# Mutating an antibody Fv against a Mycobacteroides chagasin-domain protein

The target was a proteinase inhibitor I42 chagasin domain-containing protein from Mycobacteroides: MRGWGLAVLLVGAVGCSSPVEQVSPSRTPVSSPGADVVATDFDNGGRVQLRVGQVFDIVLADDYETTNCQWHDKNGYDWAVLQPLGSLYDPHKKPPDGSQNATYTSRFTAKGPGAVHVTLSEEDNAYPPRVARSFSIDVDVTTESVNS

The starting antibody Fv was: VH: EVQLQESGPSLVKPSQTLSLTCSVTGDSVTSQEWSWIRKFPGNKLEYMGYILYKRIRPYHPSLKSRISITRDTSKNQYYLQLNSVTTEDTATYYCASQFLTVWGAGTTVTVSS VL: DIVLTQSPATLSVTPGDSVSLSCRASQSVKSGLHWYQQKSHESPRLLIKYANELASGIPSRFSGSGSGTDFTLSINSVETEDFGMYFCQQMYSTPYTFGGGTKLEIK

Here is the predicted structure of the unmutated complex.
Amino acid sequence: MRGWGLAVLLVGAVGCSSPVEQVSPSRTPVSSPGADVVATDFDNGGRVQLRVGQVFDIVLADDYETTNCQWHDKNGYDWAVLQPLGSLYDPHKKPPDGSQNATYTSRFTAKGPGAVHVTLSEEDNAYPPRVARSFSIDVDVTTESVNS
Amino acid sequence: EVQLQESGPSLVKPSQTLSLTCSVTGDSVTSQEWSWIRKFPGNKLEYMGYILYKRIRPYHPSLKSRISITRDTSKNQYYLQLNSVTTEDTATYYCASQFLTVWGAGTTVTVSS
Amino acid sequence: DIVLTQSPATLSVTPGDSVSLSCRASQSVKSGLHWYQQKSHESPRLLIKYANELASGIPSRFSGSGSGTDFTLSINSVETEDFGMYFCQQMYSTPYTFGGGTKLEIK
Repeated sequence: MRGWGLAVLLVGAVGCSSPVEQVSPSRTPVSSPGADVVATDFDNGGRVQLRVGQVFDIVLADDYETTNCQWHDKNGYDWAVLQPLGSLYDPHKKPPDGSQNATYTSRFTAKGPGAVHVTLSEEDNAYPPRVARSFSIDVDVTTESVNS
Repeated sequence: EVQLQESGPSLVKPSQTLSLTCSVTGDSVTSQEWSWIRKFPGNKLEYMGYILYKRIRPYHPSLKSRISITRDTSKNQYYLQLNSVTTEDTATYYCASQFLTVWGAGTTVTVSS
Repeated sequence: DIVLTQSPATLSVTPGDSVSLSCRASQSVKSGLHWYQQKSHESPRLLIKYANELASGIPSRFSGSGSGTDFTLSINSVETEDFGMYFCQQMYSTPYTFGGGTKLEIK
């Protein structure tokens, strides 16, 4: 009576072990309504430049329902330079690379001139948490550029 | 305009589970991080945790094993469960929006035999 | 855990006085410090966010200053409706923590 194949689905419960994650390159810019600048998984370890007053979104692949892991802003950067405005998990918005079924968005506003290093980590609920993936980006905020 | 209202029992016996409801109007329970905070006798405030969609974000470490925060999108509500309560869990419990900008009125829960 | 220490514990003043309330963090929270007012029988109300940004609908007699570890809430010309409890709170580092509060009372 009891089948062998389907009973083995339990493998996915160990930490943040994801289903197969594939990165399909996207050459098109990612749109995020209300944001002036958008970074994605492709910008991991990179750098972005903002002007004071701009809205900046970090949009990452996510699939909490499958992975049971959550993105967290690790903080530690100066909120007088880059101020967090909140985060959103959208179970119906796929990332541009098609690697996951959902997206996590962290939104910021460029508050004042300076440079910060932003780190996010995808963590399970263990204590201490285990990290499945990490994202980081250097953010430079300037006043308006002057080329005179 | 976002409004929050707590509801639940005012008296819970030791070792039982405290269950509270936060009703959200003016926004979706899935749109942001929704928090639970409590205020003990003597005016000490403690941040208990939050929920974003189905995802439960870090609880206060001292509560980790006893706390659960869940939601129901059809009722636009989110919930606090606190297991194995003692008299030390007697407090006024508040729900709050992201960054604690909007608070509910609070509900006082006494844990007593 | 980041400990927030508020002083004084109680401040007795006459309406019209200008006052300053202190909040000190055990380690830097940069600008991630917020101030709340709680009157008797009411829920807390956000006054100041991000150390110095006045929250929507809050009278301009309230202001905040400081960064890092030392923060101040100032009330210029205290009004009778201002009496109550004042709490600082940090959301810079988990677990998020609150100060012990300052009670502002009529002299």

The site consisted largely of target strands, including Gln70 to Asp73 and Gln83 to Tyr89. Around them lay helical Tyr64 and Glu65, a loop from Asn75 to Ala80, and another from Asp124 to Tyr127. Numbering runs sequentially along each chain, without an antibody numbering scheme.

Nothing here was measured: the structures were predicted, and a computational model judged the changes in binding. Each mutant was made from, and compared with, the best design so far, called the reference.

## 1. Light-chain p.Glu53Tyr

Glu53 in CDR-L2 formed a salt bridge with target Lys111. With tyrosine there, the mutant ranked worse and was dropped. Its complex could not be modelled reliably, so the new contacts were unknown. A plausible cause was the loss of the negative charge facing the lysine, which a neutral ring cannot supply.

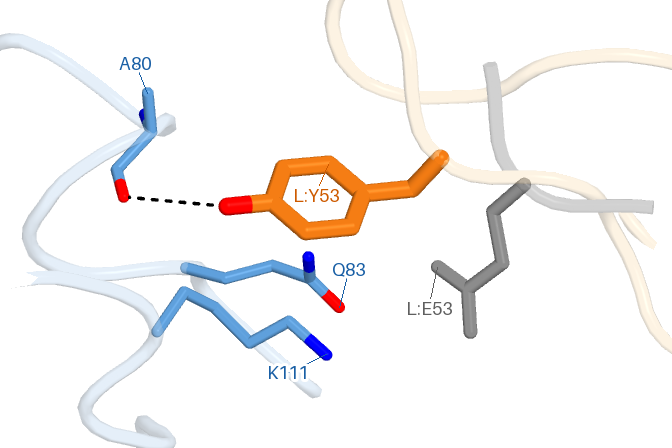
Light-chain p.Glu53Tyr, with the old side chain in gray, the new one in orange, and target Ala80, Gln83 and Lys111 in blue. Here and below, any dashes link polar atoms that lie close in one sampled model; the text counts only contacts that most of the models share.

## 2. Light-chain p.Tyr92Trp

In CDR-L3, Tyr92 lay against target Gly76 and hydrogen-bonded to its backbone, while its own backbone bonded to target Asn75. Tryptophan scored below the reference and gave no trustworthy binding geometry. Although still aromatic, it is bulkier and lacks the hydroxyl, so it may have fitted this target loop less well.

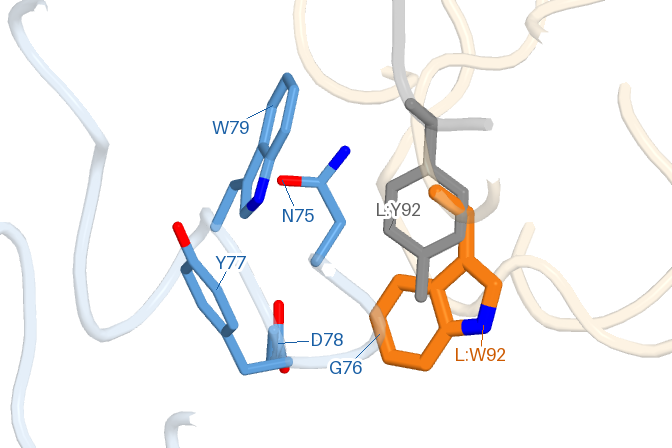
Light-chain p.Tyr92Trp beside the target stretch from Asn75 to Trp79.

## 3. Light-chain p.Gly32Ile

Gly32 in CDR-L1 only grazed target Trp79. The isoleucine mutant ranked far worse, and its placement on the target was uncertain. There may have been no room for a branched side chain beside the tryptophan, or the antibody loop may have needed the backbone freedom of glycine.

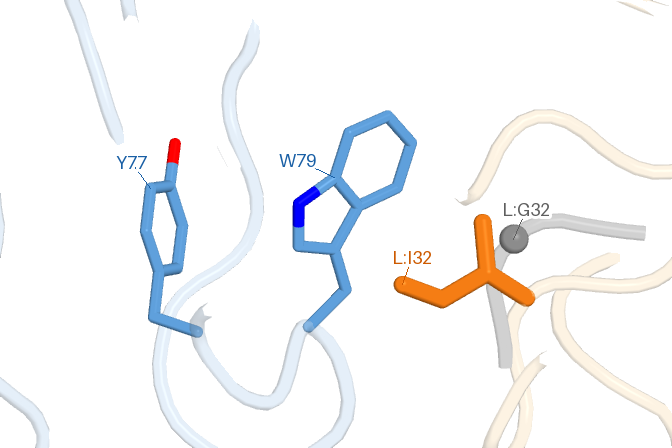
Light-chain p.Gly32Ile with target Tyr77 and Trp79.

## 4. Heavy-chain p.Pro58Gly

Pro58 in CDR-H2 made no consistent contact with the target. Replacing it with glycine was predicted to be damaging, so the starting design remained the reference. No dependable complex emerged to explain this. Proline restricts the backbone whereas glycine frees it, and the swap may have loosened the neighboring residues that did reach the target.

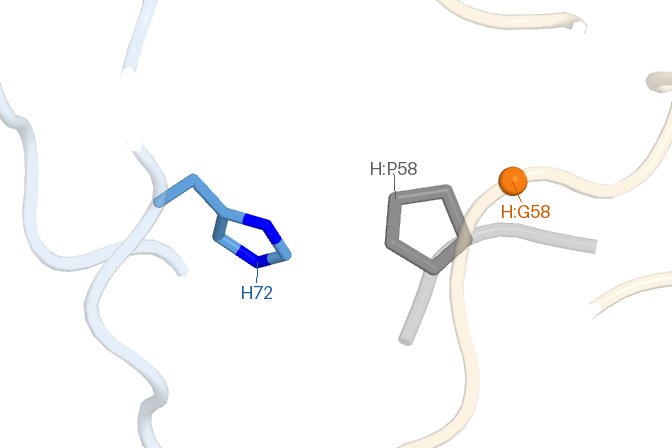
Heavy-chain p.Pro58Gly, with the mutant laid onto the earlier design's pose and target His72 drawn.

## 5. Heavy-chain p.Arg55His

Arg55 in CDR-H2 formed a salt bridge with target Asp62 and rested against Tyr64, Gln70 and Tyr89. With histidine the modelled interface improved, and this mutant became the reference.

His55 made a backbone hydrogen bond to target Gln70. Elsewhere, heavy-chain Phe99 gained packing against target Trp79, while light-chain Tyr50 lost its hydrogen bond to the backbone of target Pro84. These distant changes suggested that the shorter side chain let the Fv settle differently, which may have outweighed the lost salt bridge.

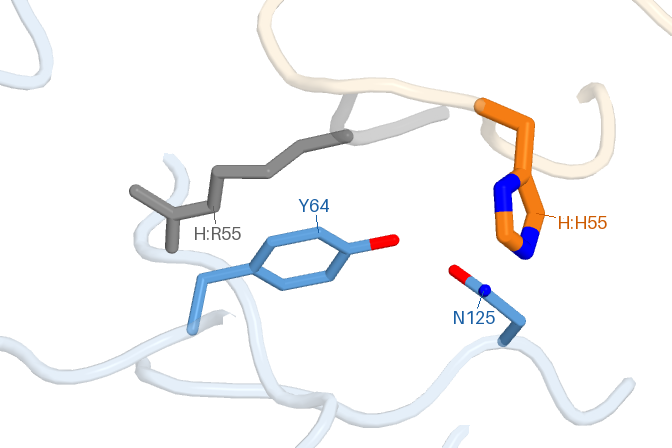
Heavy-chain p.Arg55His near target Tyr64 and Asn125, with the old binder laid onto the new pose.

## 6. Heavy-chain p.Tyr59Asn

Tyr59, further along CDR-H2, had no lasting partner on the target. Asparagine was predicted to be tolerated, ranking about level with the reference, and was not carried forward.

Asn59 found no partner either. Heavy-chain Leu52 gained packing with target Tyr89, and heavy-chain Lys54 gained packing and a salt bridge with target Glu65. Meanwhile, target Trp79 lost contact with heavy-chain Phe99 and light-chain Met91, and light-chain Ser31 lost a hydrogen bond to target Asp78. The gains and losses may have cancelled.

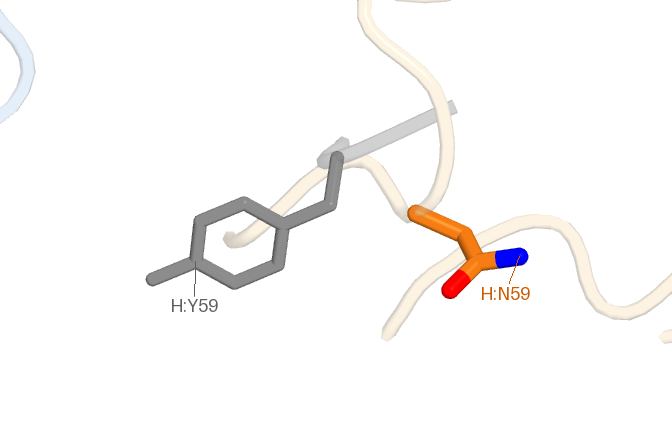
Heavy-chain p.Tyr59Asn, with the old binder laid onto the new pose and no target residue close enough to draw.

## 7. Heavy-chain p.Tyr53Leu

In the reference, Tyr53 of CDR-H2 sat among target Tyr64, Gln70 and Tyr89. Leucine ranked worse. It touched the same residues, so the contacts alone did not explain the drop. A flat aromatic ring perhaps matched the target tyrosines better than a branched aliphatic group did.

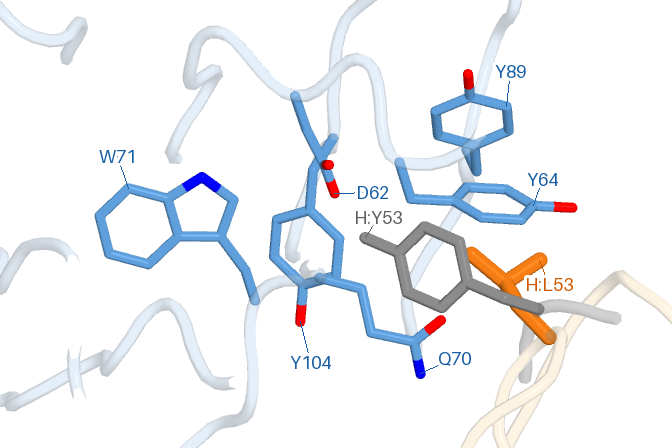
Heavy-chain p.Tyr53Leu among target residues including Tyr64, Gln70 and Tyr89.

## 8. Heavy-chain p.Tyr53Gly

This mutation removed the same side chain from its place against target Tyr64, Gln70 and Tyr89. The modelled interface deteriorated. Gly53 merely brushed target Tyr64, and packing also disappeared between heavy-chain Phe99 and target Leu85, and between light-chain Tyr92 and target Tyr77. The missing ring probably left a gap and disturbed how the Fv was seated.

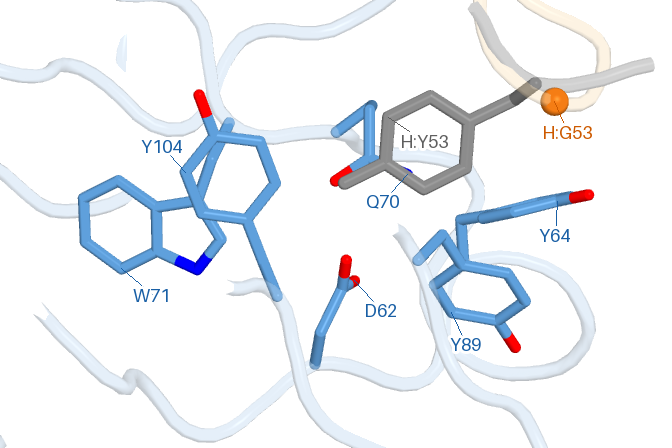
Heavy-chain p.Tyr53Gly with the target patch around Tyr64, Gln70 and Tyr89.

## 9. Heavy-chain p.Tyr53Lys

Here a flexible, positively charged side chain replaced the ring that met target Tyr64, Gln70 and Tyr89. The mutant scored below the reference, and Tyr53 stayed.

Lys53 still contacted the target tyrosines, and it added a salt bridge to Asp62 and a backbone hydrogen bond to Gln70. Heavy-chain Arg57 reached target Pro129, while light-chain Ser31 lost its bond to target Asp78. Taken with leucine and glycine, this suggested that the shape of tyrosine mattered more here than new polar contacts.

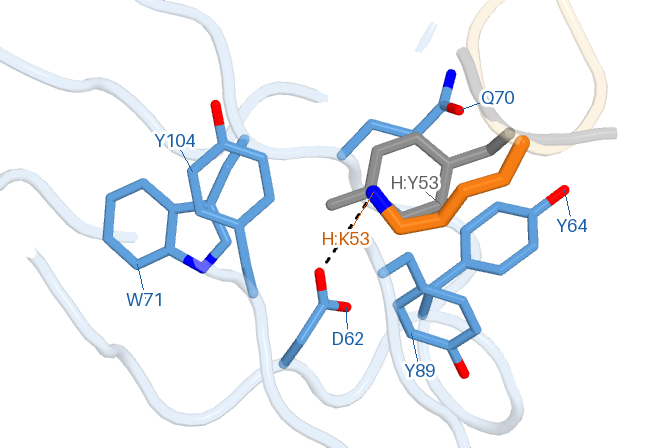
Heavy-chain p.Tyr53Lys near target Asp62, Tyr64, Gln70 and Tyr89.

## 10. Heavy-chain p.Leu52Val

Leu52 in CDR-H2 leaned on target Tyr104. Shortening it to valine was predicted to be damaging. Val52 lost that packing and made only glancing contact with target Gln70 and Ser87. It was still hydrophobic but apparently lacked the reach to fill the space over the target strands.

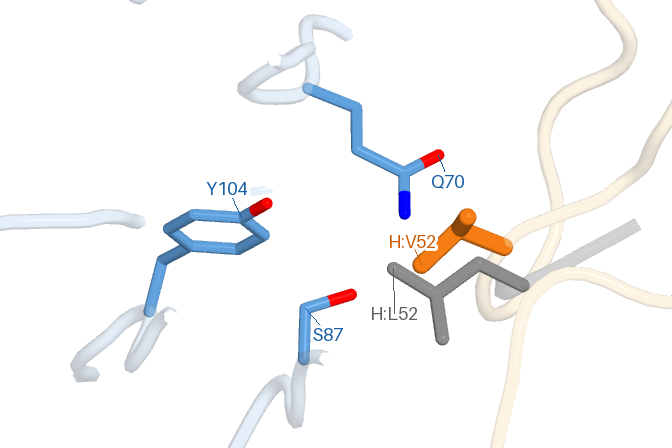
Heavy-chain p.Leu52Val with target Gln70, Ser87 and Tyr104.

## 11. Heavy-chain p.Leu52Tyr

The same leucine, in contact with target Tyr104, was next exchanged for tyrosine. This mutant ranked worse, so Leu52 was retained.

Tyr52 packed against target Gln70 and Tyr104 and hydrogen-bonded to the backbone of Tyr89, contacts that gave no obvious reason for the result. Since both smaller and larger replacements fell short, the position may have suited the particular size and shape of leucine.

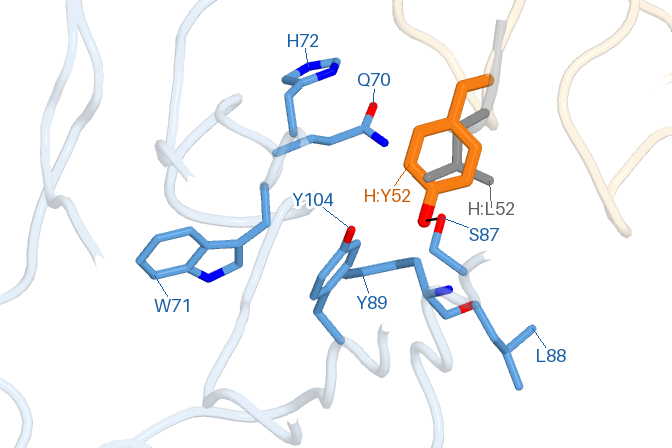
Heavy-chain p.Leu52Tyr among target residues including Gln70, Tyr89 and Tyr104.

## 12. Heavy-chain p.Gln98Arg

Gln98 in CDR-H3 lightly touched target Gly86 and Ser87. Arginine was predicted to be advantageous, and it joined heavy-chain His55 in the reference.

Arg98 itself only skimmed target Ser87. However, heavy-chain Glu33 and Leu52 both gained packing against that serine, and Glu33 hydrogen-bonded to its backbone. Light-chain Ser31 lost its bond to target Asp78. The benefit was probably indirect, with arginine helping to position its neighbors against the target strand.

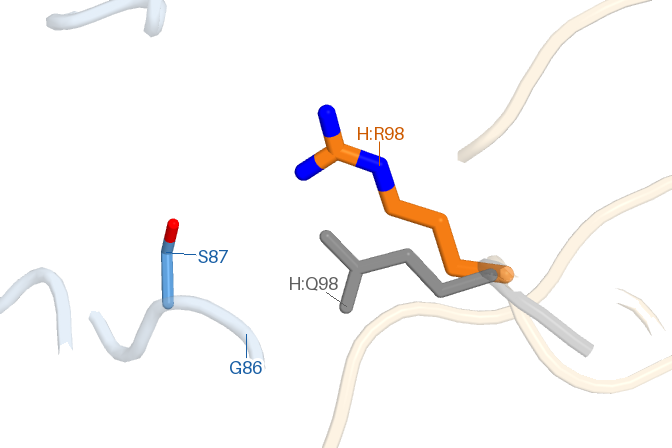
Heavy-chain p.Gln98Arg beside target Gly86 and Ser87.

## 13. Heavy-chain p.Ser31Trp

Ser31 in CDR-H1 had marginal contact with target Leu88. With tryptophan in its place, the modelled interface deteriorated.

Trp31 covered target Leu85, Gly86, Ser87 and Arg107, and heavy-chain Gln32 gained contacts from target Ser87 to Tyr89. In exchange, heavy-chain Tyr50 lost a hydrogen bond to target His72, and heavy-chain Leu52 came away from target Leu88 and Tyr104. The bulky ring seemed to build a new patch at the expense of a more useful one.

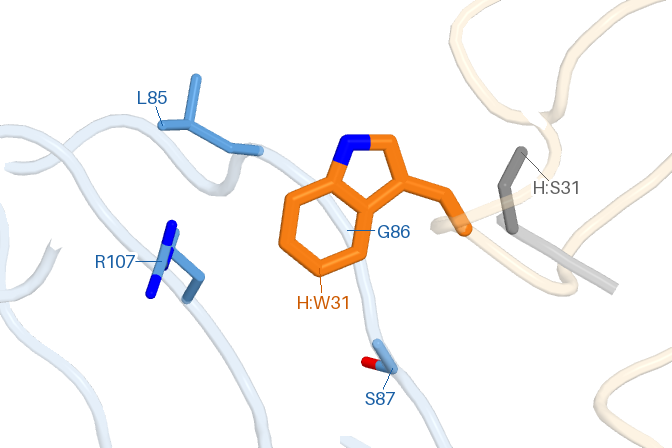
Heavy-chain p.Ser31Trp near target Leu85, Gly86, Ser87 and Arg107, with the old binder laid onto the new pose.

## 14. Heavy-chain p.Ile56Pro

Ile56 in CDR-H2 just reached target Asn125. Proline scored below the reference and had no persistent target contact.

Light-chain His34 gained packing with target Trp79, but heavy-chain Leu52 lost contact with target Gln70, and heavy-chain His55 lost its hydrogen bond to target Asn125. Proline's constrained backbone may have bent CDR-H2 away from these partners.

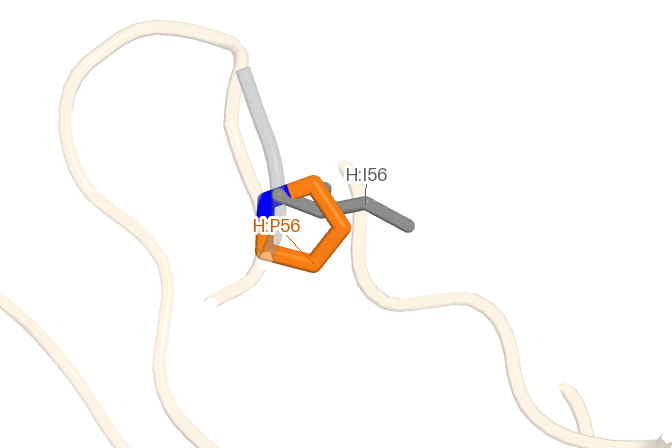
Heavy-chain p.Ile56Pro, with no target residue near enough to be shown.

## 15. Heavy-chain p.His55Arg

By now, His55 packed against target Tyr64, Gln70 and His72 and hydrogen-bonded to His72 and Asn125. Restoring the original arginine ranked worse, and histidine was kept.

Arg55 made only faint contact with target Tyr64, Asn68, Gln70 and Asn125, without recovering its salt bridge to Asp62. Heavy-chain Leu52 also lost its packing with target Gln70. Both directions of the swap thus suggested that a compact polar ring suited this spot better than a long charged chain.

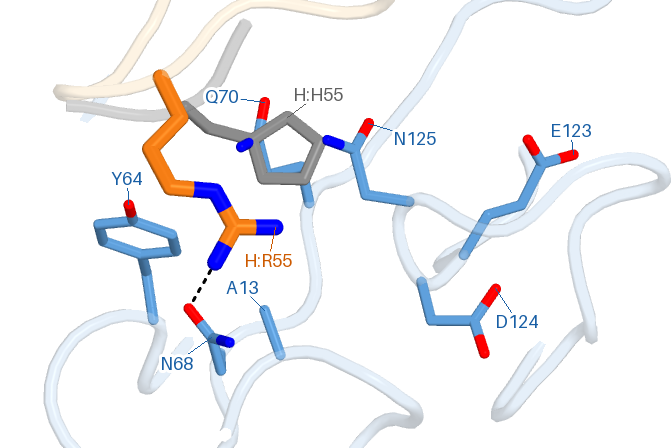
Heavy-chain p.His55Arg among target residues including Tyr64, Asn68, Gln70 and Asn125.

## 16. Light-chain p.Tyr92Ser

Tyr92 in CDR-L3 now rested on target Gly76 and Tyr77, with hydrogen bonds to the Gly76 backbone. Serine was predicted to be damaging.

Ser92 scarcely met target Gly76. New packing of heavy-chain Arg57 with target Pro129, and of light-chain His34 with target Trp79, did not compensate. Considering the earlier tryptophan mutant too, this loop appeared to favor tyrosine's combination of ring and hydroxyl.

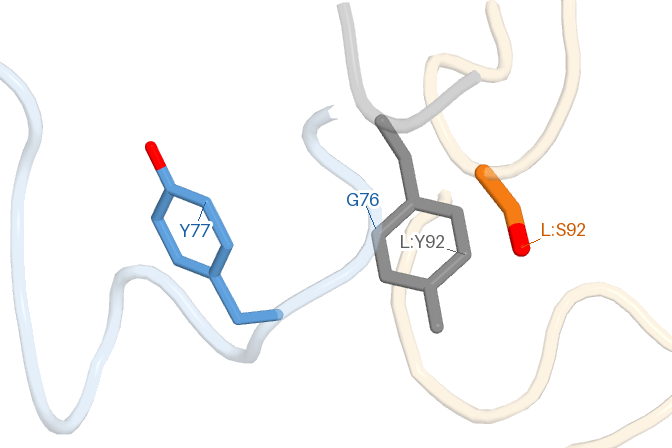
Light-chain p.Tyr92Ser next to target Gly76 and Tyr77.

## 17. Heavy-chain p.Arg57Phe

Arg57 in CDR-H2 packed against and hydrogen-bonded to target His72. It formed a salt bridge with target Glu123 but also lay near the positive charge of target Lys74. Phenylalanine scored above the reference and was adopted.

Phe57 kept the packing with target His72 and gave up the polar interactions. Heavy-chain Tyr50 also lost its bond to that histidine, and heavy-chain Tyr53 lost packing with target Glu65. A neutral ring probably suited the histidine while relieving repulsion from the lysine.

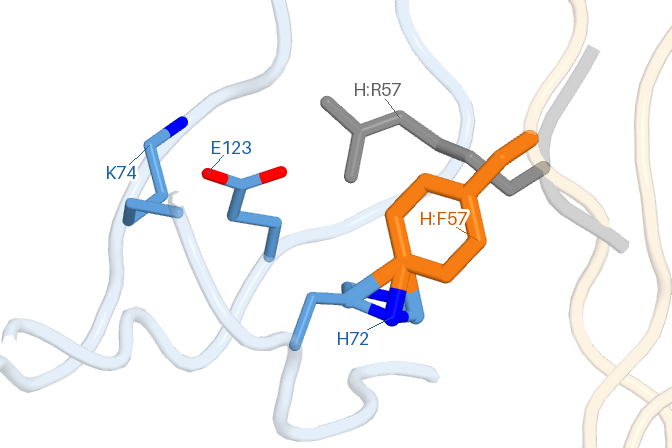
Heavy-chain p.Arg57Phe with target His72, Lys74 and Glu123.

## The final design and what the target favored

The best design carried heavy-chain p.Arg55His/p.Arg57Phe/p.Gln98Arg and an unchanged light chain. It ranked far better than the start, and its interface was predicted with confidence.

Its sequence was: VH: EVQLQESGPSLVKPSQTLSLTCSVTGDSVTSQEWSWIRKFPGNKLEYMGYILYKHIFPYHPSLKSRISITRDTSKNQYYLQLNSVTTEDTATYYCASRFLTVWGAGTTVTVSS VL: DIVLTQSPATLSVTPGDSVSLSCRASQSVKSGLHWYQQKSHESPRLLIKYANELASGIPSRFSGSGSGTDFTLSINSVETEDFGMYFCQQMYSTPYTFGGGTKLEIK

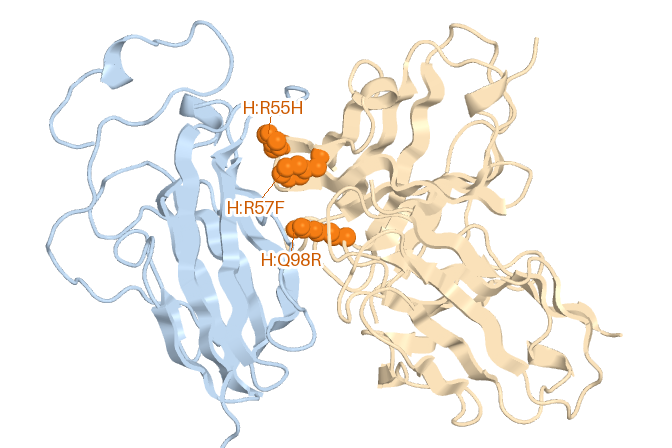
The whole final complex, with the target in pale blue, the binder in pale orange, and side chains that differ from the start as orange spheres.

Much of the modelled interface ran through heavy-chain CDR-H2. There the predictions favored a medium-sized hydrophobic Leu52 over the target strands, and an aromatic Tyr53 against target Tyr64, Tyr89 and Pro91. They preferred a compact, polar His55, which finally hydrogen-bonded to target Asn125 and the backbone of Glu123 and Asp124, and a neutral Phe57 on target His72. In CDR-H3 they favored Arg98, apparently for its effect on neighbors.

On the light chain, the predictions favored acidic Glu53 opposite target Lys111, Tyr92 on target Gly76 and Tyr77, and tiny Gly32 near target Trp79.

Other contacts were never tested by mutation. Heavy-chain Glu33 bonded to target Ser87, heavy-chain Lys54 paired with target Glu65, and heavy-chain Lys64 met the target loop around Ala126. Heavy-chain Phe99 and light-chain Tyr50 and Met91 gathered around target Trp79.

The predictions disfavored added bulk at light-chain position 32 or heavy-chain position 31, resizing heavy-chain Leu52, and replacing heavy-chain Tyr53 or light-chain Tyr92. They also went against introducing proline at heavy-chain position 56 or trading it for glycine at 58. Overall, they seemed to favor side chains that fitted the local shape and charge over those that simply added a salt bridge or more contact.